A leucine on an exposed strand sat at the heart of this binding site, offering a hydrogen bond from its backbone and a greasy surface from its side chain. It belonged to the target, a YbaB/EbfC family DNA-binding protein from Gordonia.

The target sequence: MLAELDRQRTELDRAATALSTLTSRALSTDRLVSVTVNARGLLVDVTIEPLALRRYRADQLAALLTGLSGQADEALRRQRESILRAAADPEPTLADVRDGSGRGDDV

The starting minibinder, 75 residues long: MNSKLRIPVEMPKELIVKLLKVGLSPEDQEDLQEIQDKHAKKLAKYADDDEMIEKLQDEFFKEVEEFIEEVKEKQ

Folding the sequences together gives this model.
Amino acid sequence: MLAELDRQRTELDRAATALSTLTSRALSTDRLVSVTVNARGLLVDVTIEPLALRRYRADQLAALLTGLSGQADEALRRQRESILRAAADPEPTLADVRDGSGRGDDV
Amino acid sequence: MNSKLRIPVEMPKELIVKLLKVGLSPEDQEDLQEIQDKHAKKLAKYADDDEMIEKLQDEFFKEVEEFIEEVKEKQ
Repeated sequence: MLAELDRQRTELDRAATALSTLTSRALSTDRLVSVTVNARGLLVDVTIEPLALRRYRADQLAALLTGLSGQADEALRRQRESILRAAADPEPTLADVRDGSGRGDDV
Repeated sequence: MNSKLRIPVEMPKELIVKLLKVGLSPEDQEDLQEIQDKHAKKLAKYADDDEMIEKLQDEFFKEVEEFIEEVKEKQ
């Protein structure tokens, strides 16, 4: 009984950790700039190829970075919504089946 | 200088925008890489200490802000 409650708590903690560790990556159309954002809205990997450093002025790169981070944030938001929707209707655990069907049985 | 600029550690978007706008020489890029490497080593040393990790990240953001100001002064 206590072990099953601890397992359920552990699984909920793992789901919350998975949500908090999600990342999403966006790549520019010319494939010269990429950004990765995390669930807190921070950039966790930014890569700018040398050709982009020559092709774009600093303000153009900043605008490109901002646009890519927005795309990655939007994709991440959709991933989070999908995980939360799936978590709202989780697969039954052994405890859930026991509660729903075995309550009248003497164990 | 034609080397790739890579920032593989967690930063607020505004801080990275400031780095791009200040204009980093190849030497500045190497100095930034050293700051990032030092931070990564500290994070690994305290990997199981969430409170220390948050403190280290705040210190890192401050260090990068100071680095940006130093680069501005050289220009």

All structures and binding effects here were computed rather than measured, and may be mistaken.

That leucine was L43. The binder paired a short strand with the target's V46 and I48, and laid its first helix across L43 and the neighbouring target helix. Each variant made one substitution in the template, meaning the best binder so far.

## Glutamate at 4

Modelling K to E at position 4 suggested roughly unchanged binding. The lysine, in a binder loop, had rested against target T47 and formed a salt bridge with E49. Glutamate put a like charge near E49 and leaned on target P50 instead. The bridge apparently mattered little, and the template kept its lysine.

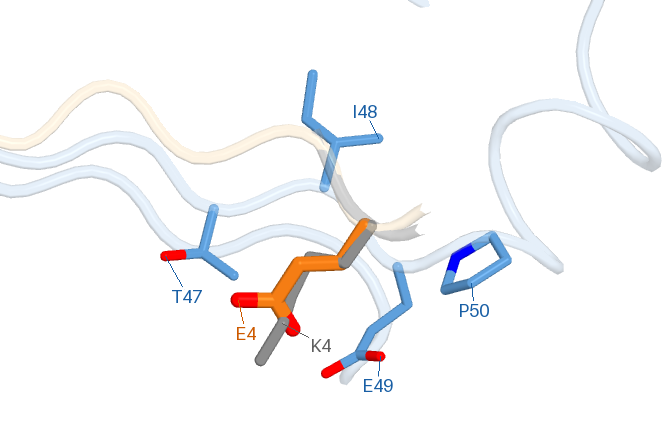
K to E at position 4, with the old side chain gray, the new one orange, and target T47, I48, E49 and P50 blue. These views use one predicted model apiece and draw its polar contacts as dashes; some don't hold up in repeat predictions, and the text doesn't count them.

## Serine at 7

The substitution of I to S at position 7 was predicted to compromise affinity. This binder strand residue had shared a backbone hydrogen bond with target V46, and the variant could not be placed reliably. Small, polar serine may have supported the strand pairing less well.

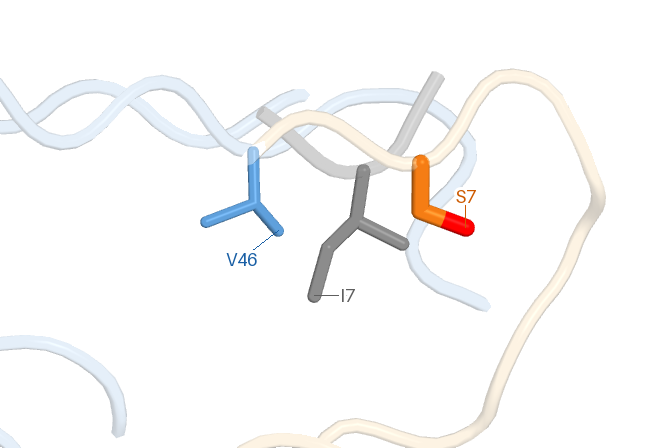
I to S at position 7, beside target V46.

## Alanine at 13

Relative to the template, K to A at position 13 made a poorer predicted binder. From the binder's first helix, lysine had reached target L43 and T66. The variant's position was uncertain, but alanine was probably too short to cover that surface.

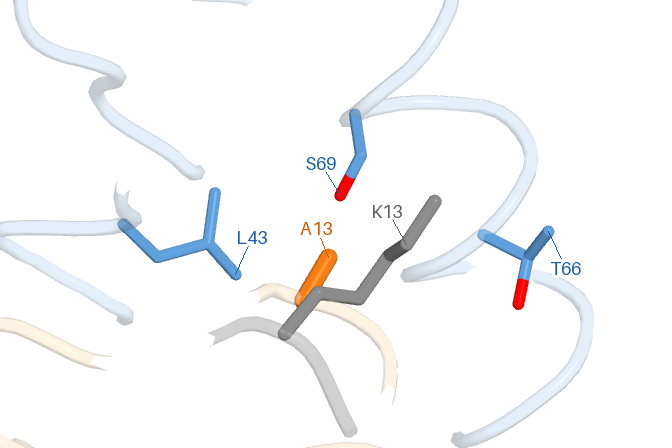
K to A at position 13, with target L43, T66 and S69.

## Methionine at 5

With L to M at position 5, affinity was expected to decrease. The binder's strand leucine had met target I48 through both a backbone hydrogen bond and its side chain. No dependable arrangement emerged for methionine, which is also hydrophobic but may have been too flexible.

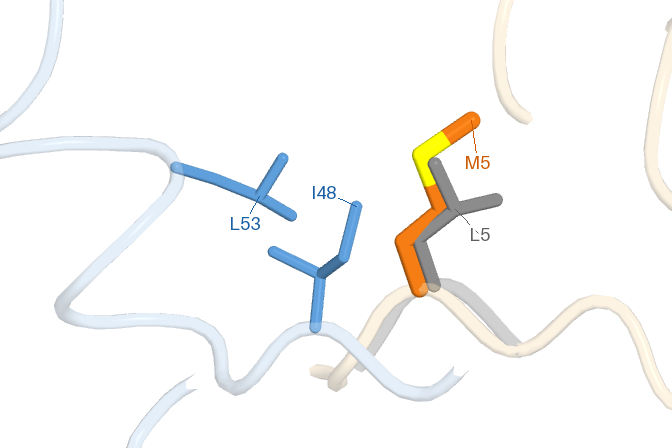
L to M at position 5, near target I48 and L53.

## Tryptophan at 11

After M to W at position 11, computed affinity was lower than the template's. This binder loop residue had bonded backbone to backbone with target L43. The bulky ring might have disturbed the loop, though the modelled complex was too uncertain to tell.

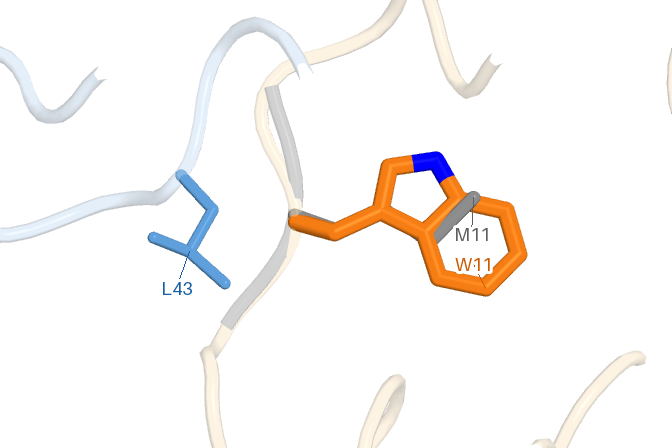
M to W at position 11, beside target L43.

## Isoleucine at 5

The variant with L to I at position 5 was a worse predicted binder than the template. Leucine had nestled against target I48, whereas isoleucine's contacts could not be trusted. Since the two are isomers, branching next to the backbone plausibly spoiled the fit.

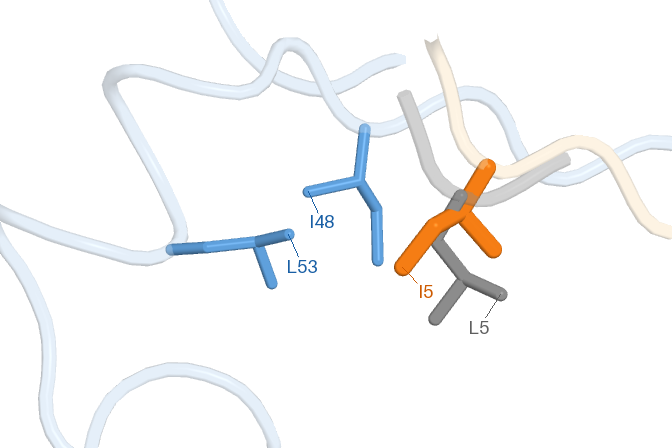
L to I at position 5, near target I48 and L53.

## Leucine at 3

Modelling S to L at position 3 suggested poorer binding. The serine, in the binder's opening loop, had only grazed target P50 and L53. Those nonpolar neighbours might seem to invite leucine, yet the variant found no convincing placement. The contacts did not explain the loss.

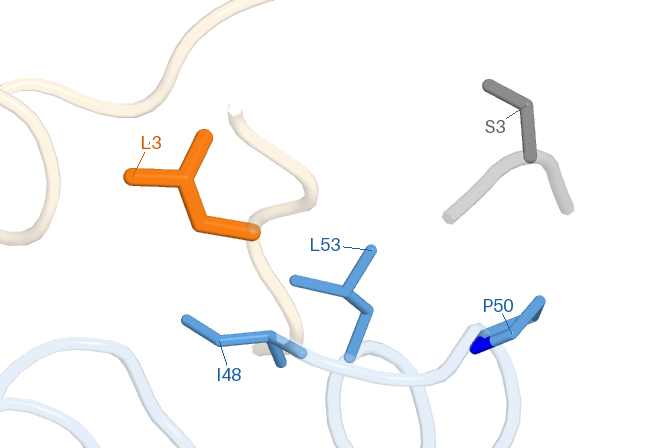
S to L at position 3, with the variant laid onto the earlier design's pose near target I48, P50 and L53.

## Phenylalanine at 11

The substitution of M to F at position 11 reduced predicted affinity. Whether the backbone bond to target L43 survived was unclear, as the structure was unreliable. Together with tryptophan, this suggested that the loop accommodated aromatic rings poorly.

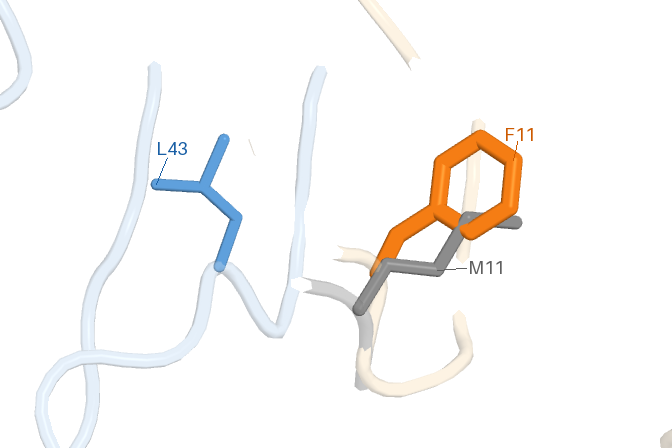
M to F at position 11, beside target L43.

## Arginine at 13

Compared with the template, K to R at position 13 made a better predicted binder. Arginine kept the contact with target L43, exchanged T66 for S69, and added a salt bridge to D73. Its longer reach and broad charged tip probably let it cover the leucine while meeting the aspartate. This variant became the template.

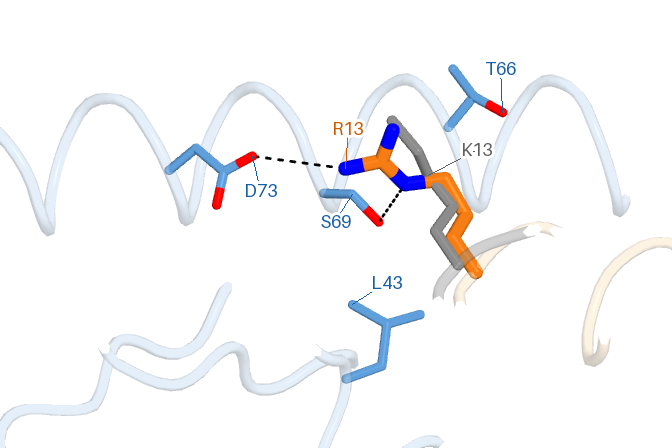
K to R at position 13, with target L43, T66, S69 and D73.

## Aspartate at 57

With Q to D at position 57, affinity was expected to fall sharply. The glutamine, in the binder's third helix, had only brushed target R40, and the variant had no trustworthy placement. Aspartate is a poor helix former and may have unsettled the binder, but the contacts offered no explanation.

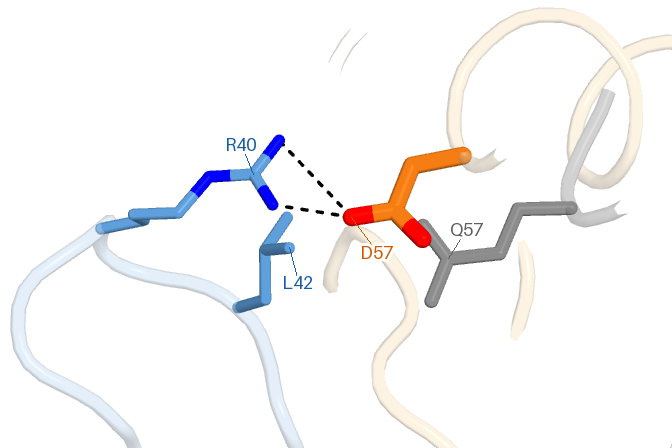
Q to D at position 57, near target R40 and L42.

## Glutamine at 11

After M to Q at position 11, computed affinity seemed about the same as the template's. Glutamine preserved the backbone hydrogen bond to target L43, so a flexible, unbranched side chain apparently sufficed, whether polar or not. Methionine stayed in the template.

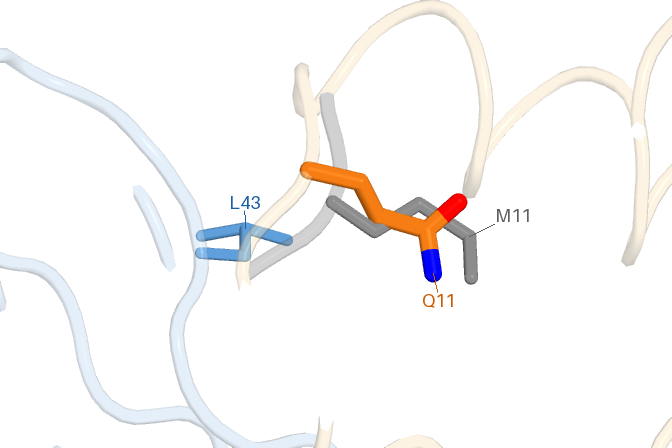
M to Q at position 11, beside target L43.

## Leucine at 3, revisited

On the template carrying R13, S to L at position 3 gave a far worse predicted binder. Serine's light touch on target P50 and L53 again gave way to an uncertain complex. Perhaps the loop needed a small or polar residue.

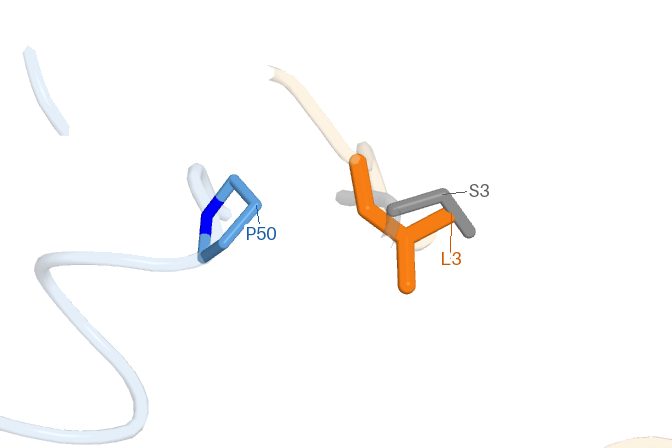
S to L at position 3, near target P50.

## Asparagine at 8

Modelling P to N at position 8 suggested better binding. In this binder loop, proline had skimmed target V44 and D45, and asparagine skimmed only V44. Elsewhere, binder R6 gained a hydrogen bond and packing with target T47, while binder R13 lost target S69 and D73, and binder I16 lost target V46.

Removing the rigid proline may have let the adjoining strand settle, though these mixed changes left the cause open. The substitution was carried forward.

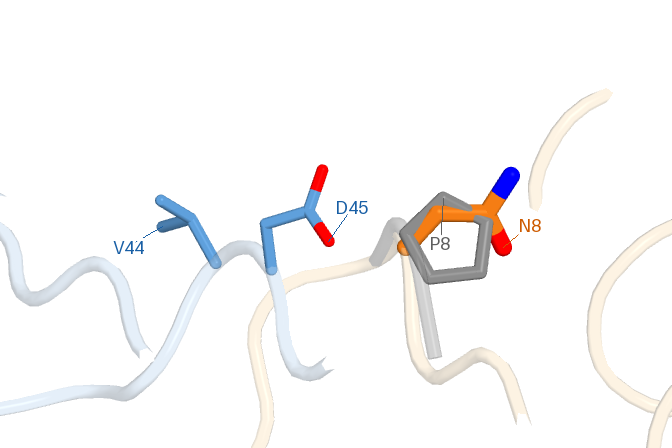
P to N at position 8, with target V44 and D45.

## Leucine at 7

The substitution of I to L at position 7 severely compromised predicted affinity. Both residues pressed against target V46 and bonded to its backbone, so the contacts did not account for the gap. Isoleucine's branch next to the backbone favors strands, which may have mattered here.

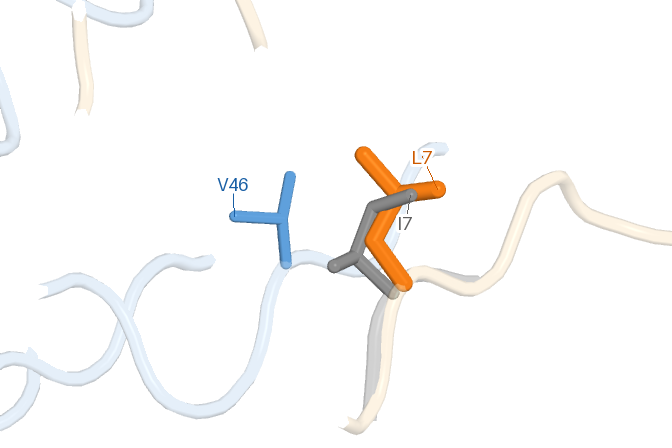
I to L at position 7, beside target V46.

## Valine at 16

Relative to the template, I to V at position 16 made a better predicted binder. Both versions of this helix residue touched target L43 and L65. With valine, however, binder R13 recovered its salt bridge to target D73, and binder L20 reached target A62. The smaller side chain perhaps let the helix seat more snugly. Valine joined the template.

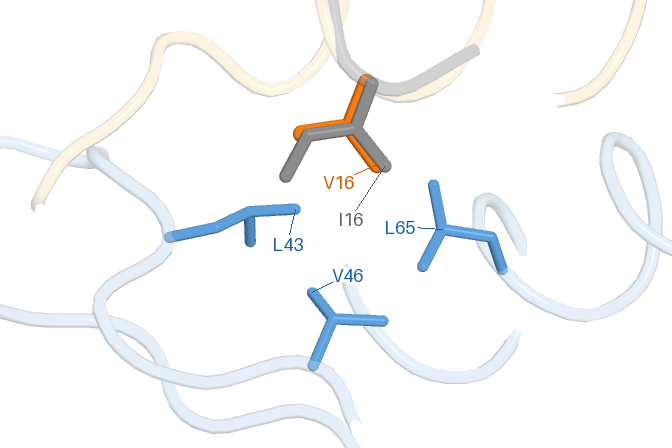
I to V at position 16, with target L43, V46 and L65.

## Tyrosine at 7

With I to Y at position 7, affinity was expected to drop steeply. Tyrosine retained the backbone bond and packing with target V46, but binder L20 lost target A62. The large ring may have nudged the binder's helix out of place.

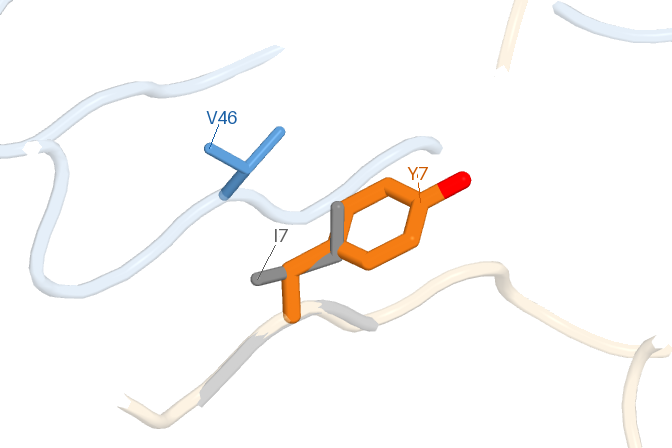
I to Y at position 7, beside target V46.

## Lysine at 5

After L to K at position 5, computed affinity was far lower than the template's. Like leucine, lysine bonded to the backbone of target I48 and lay against I48 and L53, but binder R6 lost its hold on target T47. Putting a charge on that hydrophobic patch was probably costly.

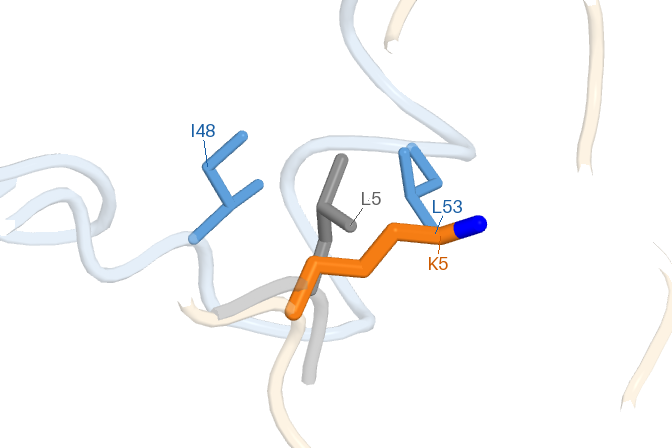
L to K at position 5, near target I48 and L53.

## Glutamate at 20

The variant with L to E at position 20 was a much worse predicted binder than the template. From the binder's first helix, leucine had tucked among target I48, L61, A62 and L65. Glutamate left that cluster and made only faint contact with target R40.

Binder R6 also lost its hydrogen bond to target T47, binder R13 its bridge to target D73, and binder V16 its contact with target L65. The penalty for burying a charge likely shifted the whole interface.

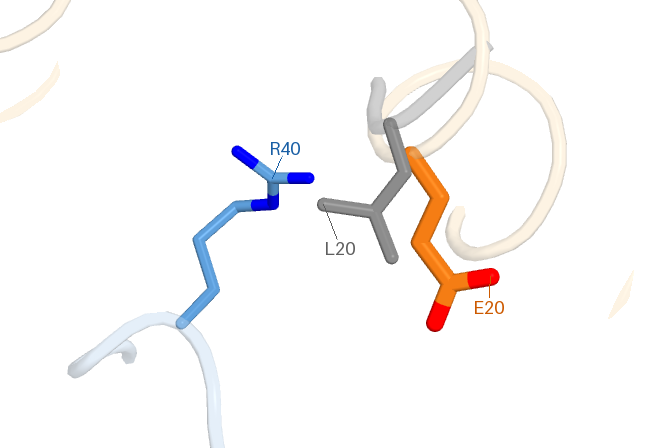
L to E at position 20, with the old binder laid onto the new pose near target R40.

## Phenylalanine at 5

Modelling L to F at position 5 suggested essentially unchanged binding. The ring kept leucine's contacts with target I48 and L53 and added V46, with the backbone bond intact. Binder K4 gained target P50, while binder L20 lost target A62. These changes may have cancelled out, and the template kept leucine.

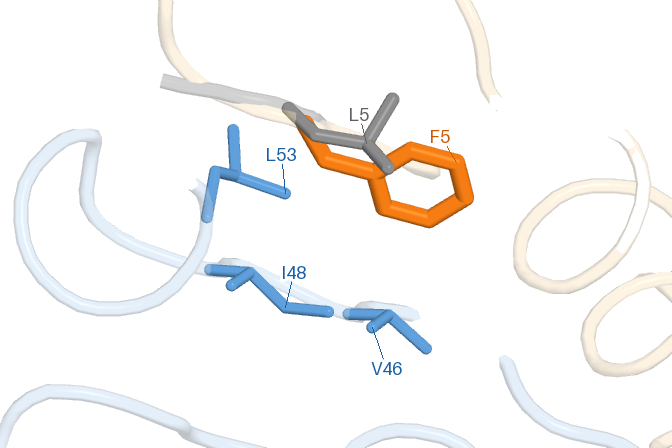
L to F at position 5, with target V46, I48 and L53.

## The resulting design

The best design combined K to R at position 13, P to N at position 8 and I to V at position 16. It was predicted to bind far better than the start, with a confidently modelled interface.

Its sequence: MNSKLRINVEMPRELVVKLLKVGLSPEDQEDLQEIQDKHAKKLAKYADDDEMIEKLQDEFFKEVEEFIEEVKEKQ

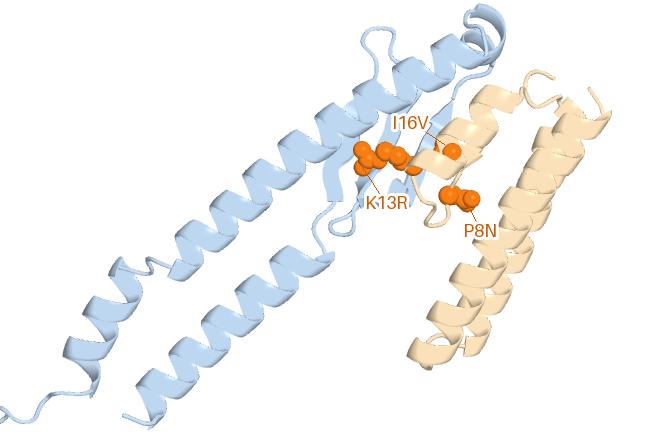
The whole final complex, with the target pale blue, the binder pale orange, and side chains that differ from the start as orange spheres.

The predictions favored a binder that paired its backbone with target I48, V46 and L43, through positions 5, 7 and 11 respectively. Position 5 took leucine or phenylalanine, but fared worse with methionine, isoleucine and especially lysine. Position 7 preferred isoleucine to every alternative tried, and position 11 accepted methionine or glutamine over aromatic rings. Just past the binder's strand, asparagine suited position 8 better than proline.

Along the binder's first helix, the predictions favored arginine at 13 to span target L43 and D73, a compact valine at 16, and leucine at 20 to fill the hydrophobic cluster. The salt bridge from position 4 appeared dispensable. The other things to avoid were glutamate at 20 and, despite their places at the fringe of the interface, leucine at 3 and aspartate at 57.